# A nanobody against a YwqK family antitoxin

The surface covered by this nanobody was a stretch of β-strands and adjoining loops on a YwqK family antitoxin from a Marinimicrobia bacterium, where glutamates lay among aromatic and aliphatic side chains. All structures and binding effects described here were computed, and none has been tested by experiment.

Target sequence: MKTFLLVSIILLFSCSTSPNIEKSFYDNNQMRYSFEKENGKKHGLSKYWDEEGNIINTVEYFYGKIHGEWIRYYSNGRIKSITIYEFDKKNGFEKTFYENGNIKSKVLYKDDKKVSEMSRWNENGILMN

Starting nanobody: EVQLVESGGGLVQAGESLRLSCAASGSILNISSVGWYRQPPGKQREGVAAITRSGSAGYAESVKGRFAISKANAKNTVYLQMNSLRPEDTAVYYCKVTRGAYSYWGQGTQVTVSS

Here is the predicted structure of the unmutated complex.
Amino acid sequence: MKTFLLVSIILLFSCSTSPNIEKSFYDNNQMRYSFEKENGKKHGLSKYWDEEGNIINTVEYFYGKIHGEWIRYYSNGRIKSITIYEFDKKNGFEKTFYENGNIKSKVLYKDDKKVSEMSRWNENGILMN
Amino acid sequence: EVQLVESGGGLVQAGESLRLSCAASGSILNISSVGWYRQPPGKQREGVAAITRSGSAGYAESVKGRFAISKANAKNTVYLQMNSLRPEDTAVYYCKVTRGAYSYWGQGTQVTVSS
Repeated sequence: MKTFLLVSIILLFSCSTSPNIEKSFYDNNQMRYSFEKENGKKHGLSKYWDEEGNIINTVEYFYGKIHGEWIRYYSNGRIKSITIYEFDKKNGFEKTFYENGNIKSKVLYKDDKKVSEMSRWNENGILMN
Repeated sequence: EVQLVESGGGLVQAGESLRLSCAASGSILNISSVGWYRQPPGKQREGVAAITRSGSAGYAESVKGRFAISKANAKNTVYLQMNSLRPEDTAVYYCKVTRGAYSYWGQGTQVTVSS
């Protein structure tokens, strides 16, 4: 008991350097989501899993606004897409990938508007346009 | 394994400046976003500044206009320039590196601002 409590106190002290994390779980005890929060707002990394424990997406927040990368994943853990946000607006490249990891498309956004032509590749990495 | 080392903290007077550094092992910063957090005495840790993988910066309102975050990918280092420091900026400052679903924390560096 006391030795277990001392380990718990050490873990609690280590957790005092971590953000508050809001968690939710599926009925099978698999984590459904994990939101880092500050003052009741998402701030830092938000993660979502499916019922099989595969990561499905991650989103970076700055005080309730999407700021950073929104990454979507295939069920095998490989990246499906990366979209760059600045304060809830797409602002930067959006890249998509085939399940084999090869780039599928790339387009540049500014304030939620496409400002480049979309580059497209086939599954073997050959540019099609 | 990623290791992060913060440096540049110290004791300064109100109105002065400090520059914090966060050096990462390996070449992880060119594929990561980085945040600075601080934990004031007796309070919960709070976010201060963040810079995306592509270099877009965001700031907490309490530091906007006074602090600037930047990345030097070639040096595998992130900086926090802290100007016009106030006693309420006194805290342990931590860097956090995020790559996809993974996050890494530094050990922290103390900043103390006396009036």

Residues are numbered sequentially along each chain, without an antibody numbering scheme. In the starting model, binder R53 and K96 formed salt bridges with target E69 and E36, while binder S33 and S56 hydrogen-bonded to target E60 and E86. Binder A50, T52 and T98 rested on target F62, H67 and L45, respectively. Each mutant was built on the baseline, meaning the best design up to that point, and compared with it. Every swap refers to the binder.

## CDR3 and the flank of CDR2

As a variant of the starting design, T98I was predicted to be a stronger binder. In CDR3, the threonine had packed against target L45, and the isoleucine extended that packing to target G44 and E60. Replacing a hydroxyl with a larger hydrocarbon branch probably filled the space over these residues more completely. T98I entered the baseline.

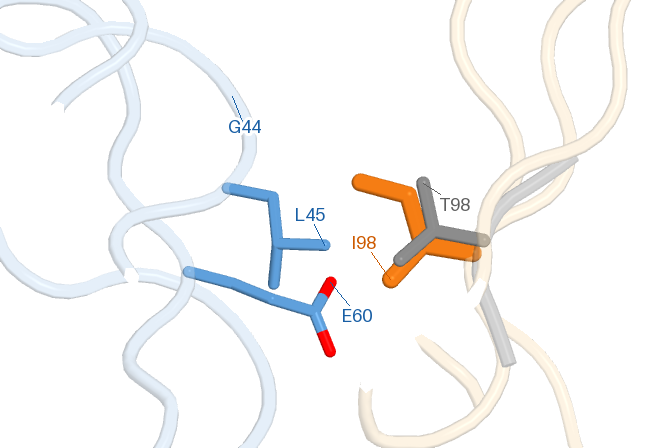
T98I with target G44, L45 and E60, shown with the old side chain in gray, the new one in orange and target residues in blue. Each close-up shows one of several predicted models, with close polar atoms joined by dashes; some don't hold up in repeat predictions, and the text doesn't count them.

The S56K+G58K mutant, in CDR2, was a weaker predicted binder than the baseline. S56 had hydrogen-bonded to target E86 and made a backbone hydrogen bond with target H67. K56 exchanged these for a salt bridge to E86 and added packing on target F87, while K58 lay against target F62 and F87, which the glycine had only grazed. Binder S54 picked up a bond to E86, but binder T52 lost its packing on target G68. The new contacts may not have paid for fitting long, charged side chains against an aromatic patch, though neither swap was tried alone. Both were dropped.

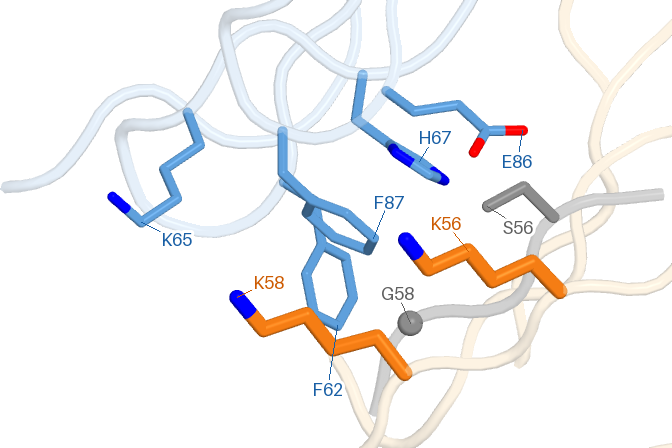
S56K+G58K with target F62, K65, H67, E86 and F87.

Y59D+G100V likely disfavored complex formation, and by a wide margin. Y59 in CDR2 had only brushed target F62, and G100 in CDR3 had sat loosely near target L45, T58, I71 and Y73. The mutant could not be placed reliably on the target, so there were no new contacts to interpret. Losing the tyrosine could have unsettled the nanobody, or the branched valine could have strained CDR3, but the pair did not separate these possibilities. The baseline stayed as it was.

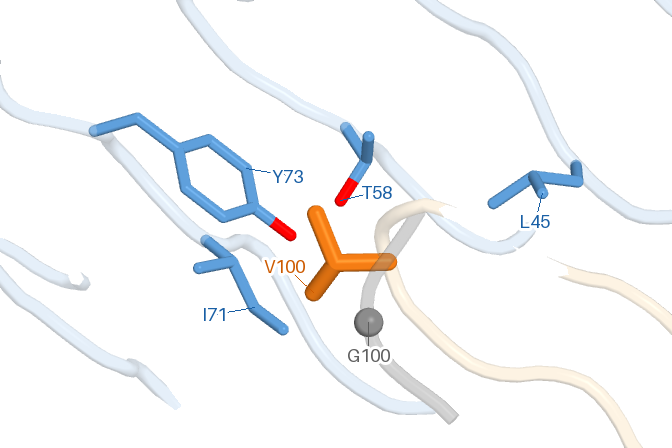
G100V, laid onto the earlier design's pose, with target L45, T58, I71 and Y73.

As a variant of the baseline, Y102F was expected to bind about equally well. Either ring at this CDR3 position made only glancing contact with target L45, which suggested that the hydroxyl did little at the interface. The tyrosine was retained.

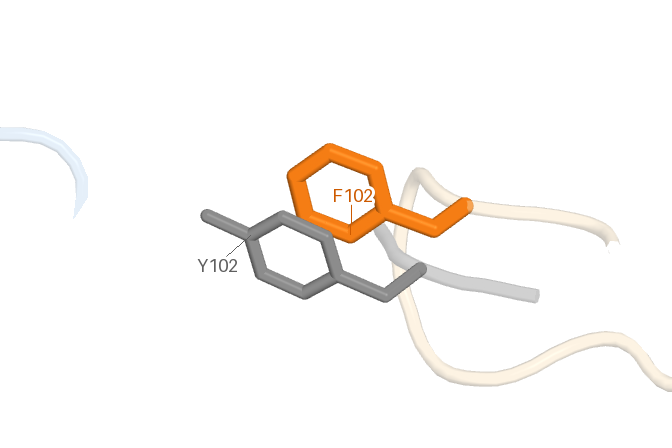
Y102F, with no target residue close enough to be drawn.

## The aromatic patch and the tip of CDR3

The G58A+A101V mutant was a stronger binder than the baseline in the prediction. Where glycine had scarcely reached target F62, H67 and F87, the methyl group of A58 packed against all of them. In CDR3, V101 kept the alanine's backbone hydrogen bond to target K47, lost the one to target Y73, and packed on Y73 and target I55. Each swap added a little nonpolar surface beside rings or hydrocarbon side chains, a plausible source of the gain, although the credit could not be divided. Both were carried forward.

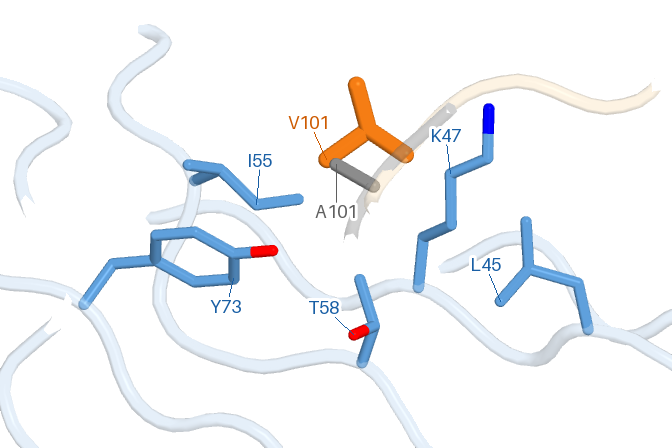
A101V with target L45, K47, I55, T58 and Y73.

A58Y likely worked strongly against complex formation. The alanine had fitted against target F62, H67 and F87, whereas the tyrosine mutant yielded no dependable model of the complex. An aromatic patch can look like an invitation to add another ring, but this one probably left too little room. A58 stayed.

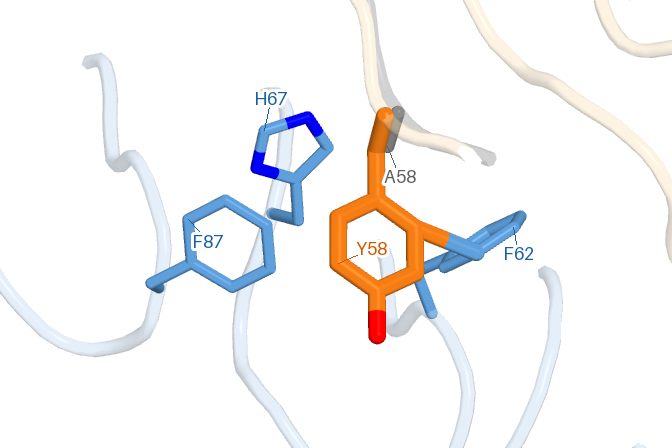
A58Y with target F62, H67 and F87.

As a variant of the baseline, G100F was computed to be about as effective a binder. The glycine had lain at the fringe of target L45, T58 and Y73, and the phenylalanine reached across to pack on target I71 and I79. Those contacts brought no clear benefit, perhaps because they were offset by the loss of glycine's backbone freedom. The swap was not adopted.

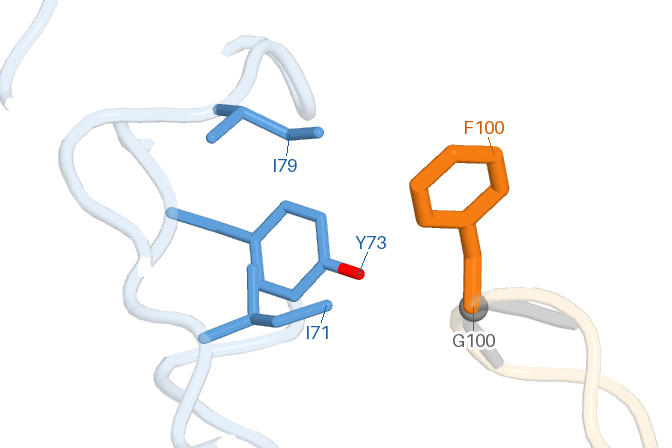
G100F with target I71, Y73 and I79.

## Around target E60, H67 and E69

The S33G mutant was predicted to bind more weakly than the baseline. This CDR1 serine had hydrogen-bonded to target E60, which the glycine hardly contacted. Neighboring binder S32 took up a bond to E60, but binder I98 lost its packing on target G44 and binder V101 its packing on target I55. S33 therefore seemed to supply a hydroxyl to the carboxylate and also to help seat the rest of the interface. It was kept.

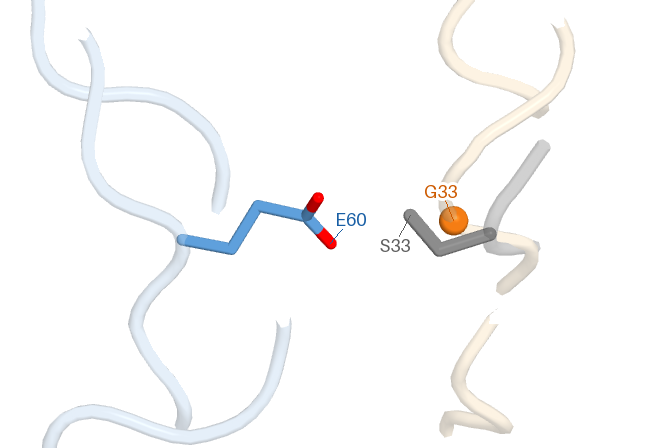
S33G with target E60.

T52R+R53K likely disfavored complex formation severely. In CDR2, T52 had packed on target H67 and G68, and R53 had formed the salt bridge with target E69. With both swaps, the modeling settled on no trustworthy arrangement. Arginine may have been too large for the threonine's place, and lysine may not have reproduced the reach and geometry of R53, but neither could be blamed individually. The pair was discarded.

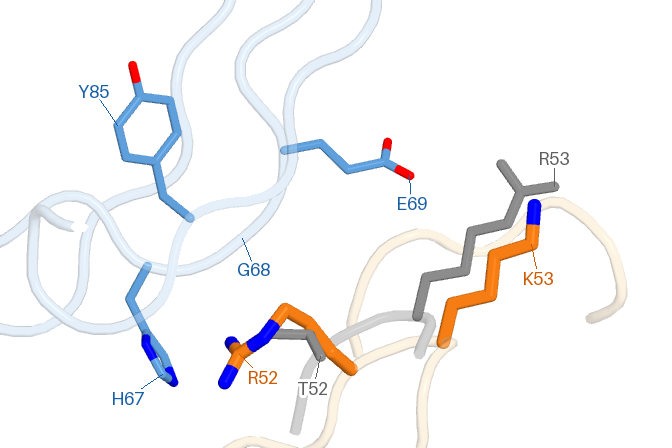
T52R+R53K with target H67, G68, E69 and Y85.

As a variant of the baseline, A58V was a far weaker predicted binder. Valine packed on the same target residues as alanine, F62, H67 and F87, so the contacts alone did not explain the drop. Taken with the tyrosine mutant and the lysine pair, the result suggested a tight space that accepted a methyl group and little more. Alanine again remained.

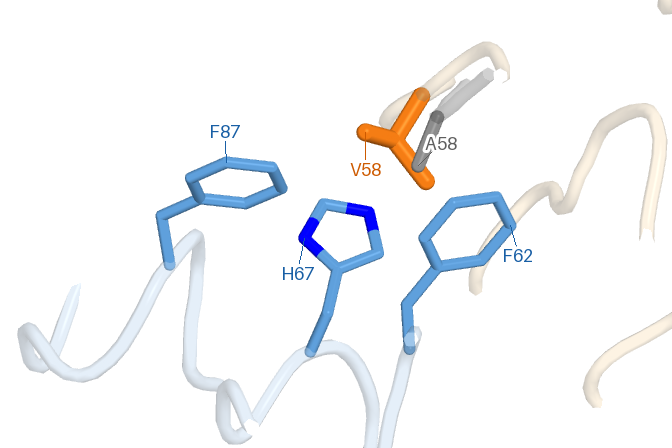
A58V with target F62, H67 and F87.

## CDR1 and the neighboring loops

The L29S mutant was modeled as a stronger binder than the baseline. Neither leucine nor serine at this CDR1 position made steady contact with the target, and the differences appeared elsewhere. Binder S32 gained a hydrogen bond to target E60, and binder S103 gained one to target E36. Meanwhile, binder T52 and V101 lost their packing on target G68 and I55, and binder S56 lost its backbone bond to target H67. The effect was presumably indirect, perhaps a shift in CDR1 that changed how the nanobody sat. L29S joined the baseline.

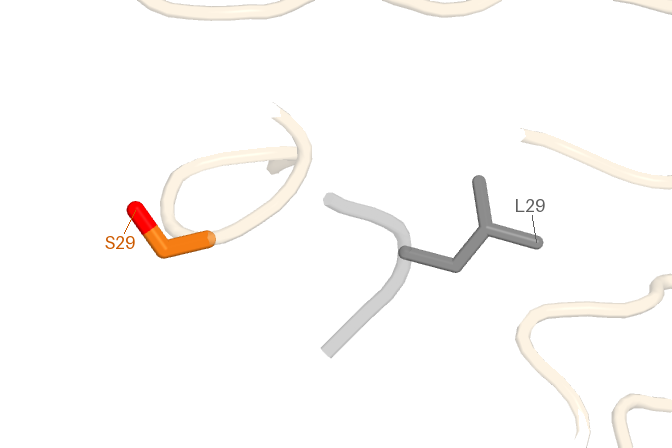
L29S, with the old binder laid onto the new pose and no target residue close enough to be drawn.

V101K likely disfavored complex formation. The lysine preserved the backbone hydrogen bond to target K47 and packed on target I55, and binder S32 came to rest against target E69. These contacts did not account for the loss, though a positive charge near K47 and a partly nonpolar surface may have been unwelcome. V101 was retained.

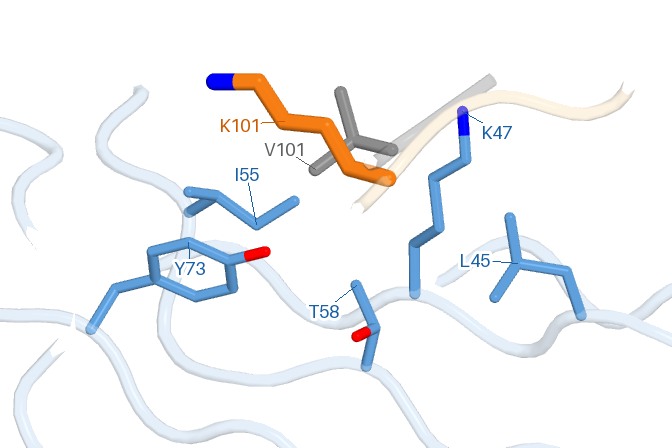
V101K with target L45, K47, I55, T58 and Y73.

As a variant of the baseline, S32A was expected to be a weaker binder. Removing this CDR1 hydroxyl ended the hydrogen bond to target E60 and left the position without a lasting contact. Binder T52 regained its packing on target G68, which apparently did not compensate. The result supported the idea that the S32 bond was part of the gain from L29S, and the serine stayed.

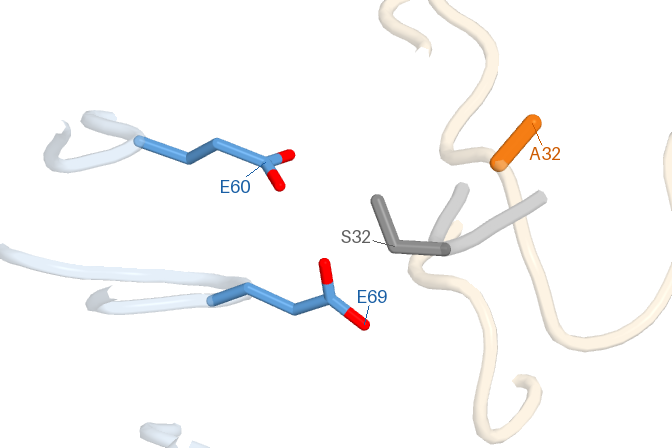
S32A with target E60 and E69.

The T52D mutant was a much weaker predicted binder than the baseline. By then, this CDR2 threonine only skimmed target H67 and G68, but aspartate placed a negative charge close to target E86. Binder S56 lost its packing on E86, and binder R45 lost its hydrogen bond to the backbone of target T17. New packing by binder S32 on target E69, and by binder V101 on target T58 and Y73, did not rescue the mutant. Repulsion between the carboxylates was the likeliest cause, and T52 was kept.

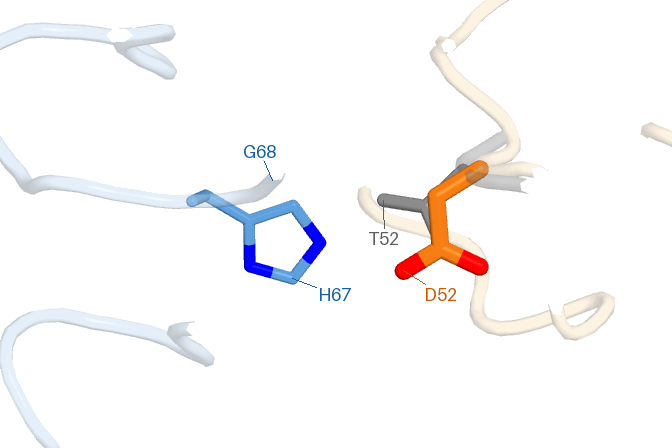
T52D with target H67 and G68.

G100E likely made complex formation less favorable. Like the glycine, the glutamate had only marginal contact with target L45. It also grazed target Y73, on which binder V101 now packed. The contacts offered no clear explanation, but since phenylalanine had been tolerated here, an unpaired charge seemed a more likely problem than size. G100 remained.

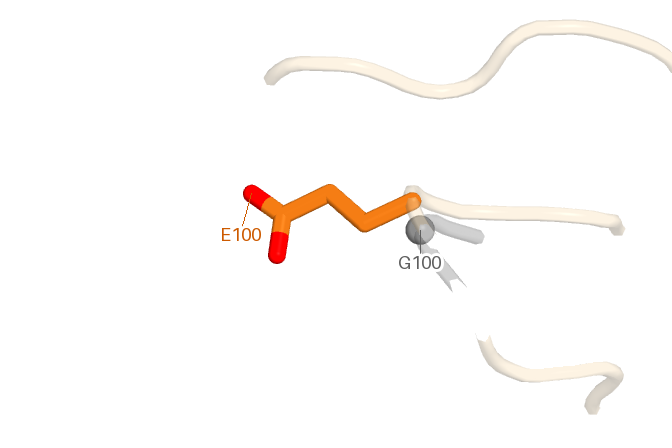
G100E, with no target residue close enough to be drawn.

## The interface as a whole

The best design carried L29S+G58A+T98I+A101V. It was predicted to bind far better than the starting nanobody, and its interface was modeled with confidence.

Final nanobody: EVQLVESGGGLVQAGESLRLSCAASGSISNISSVGWYRQPPGKQREGVAAITRSGSAAYAESVKGRFAISKANAKNTVYLQMNSLRPEDTAVYYCKVIRGVYSYWGQGTQVTVSS

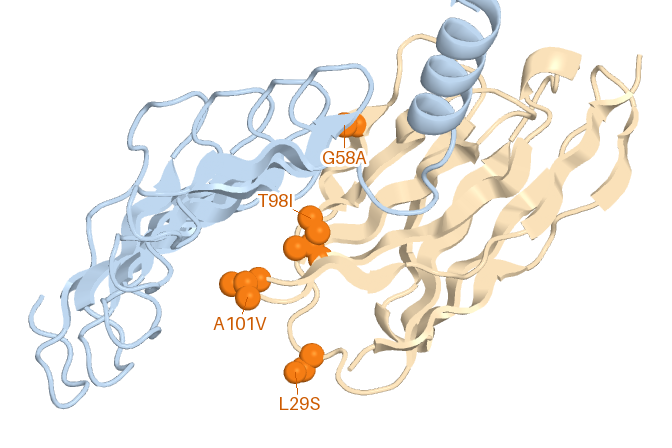
The final complex, with the target in pale blue, the binder in pale orange and the side chains that differ from the start as orange spheres.

The predictions favored a binder that met the target's glutamates with hydroxyls and positive charges. Binder S32 and S33 both bonded to target E60, and removing either hydroxyl weakened predicted binding. Binder R53, K96 and R45 formed salt bridges with target E69, E36 and E38, while binder S56 and S103 hydrogen-bonded to target E86 and E36. None of these other polar residues was swapped alone, nor were framework Y37, G47 and W105, which met target H43, Y63 and P19.

Between the polar contacts, the models favored closely fitted nonpolar side chains: isoleucine at binder position 98 over target G44, L45 and E60, and alanine at 58 against target F62, H67 and F87. Valine was preferred to lysine at 101, where the backbone bonded to target K47, and serine was preferred to leucine at 29, away from the target. The predictions argued against anything larger than alanine at 58, and against acidic residues at 100 or, especially, at 52 beside target E86.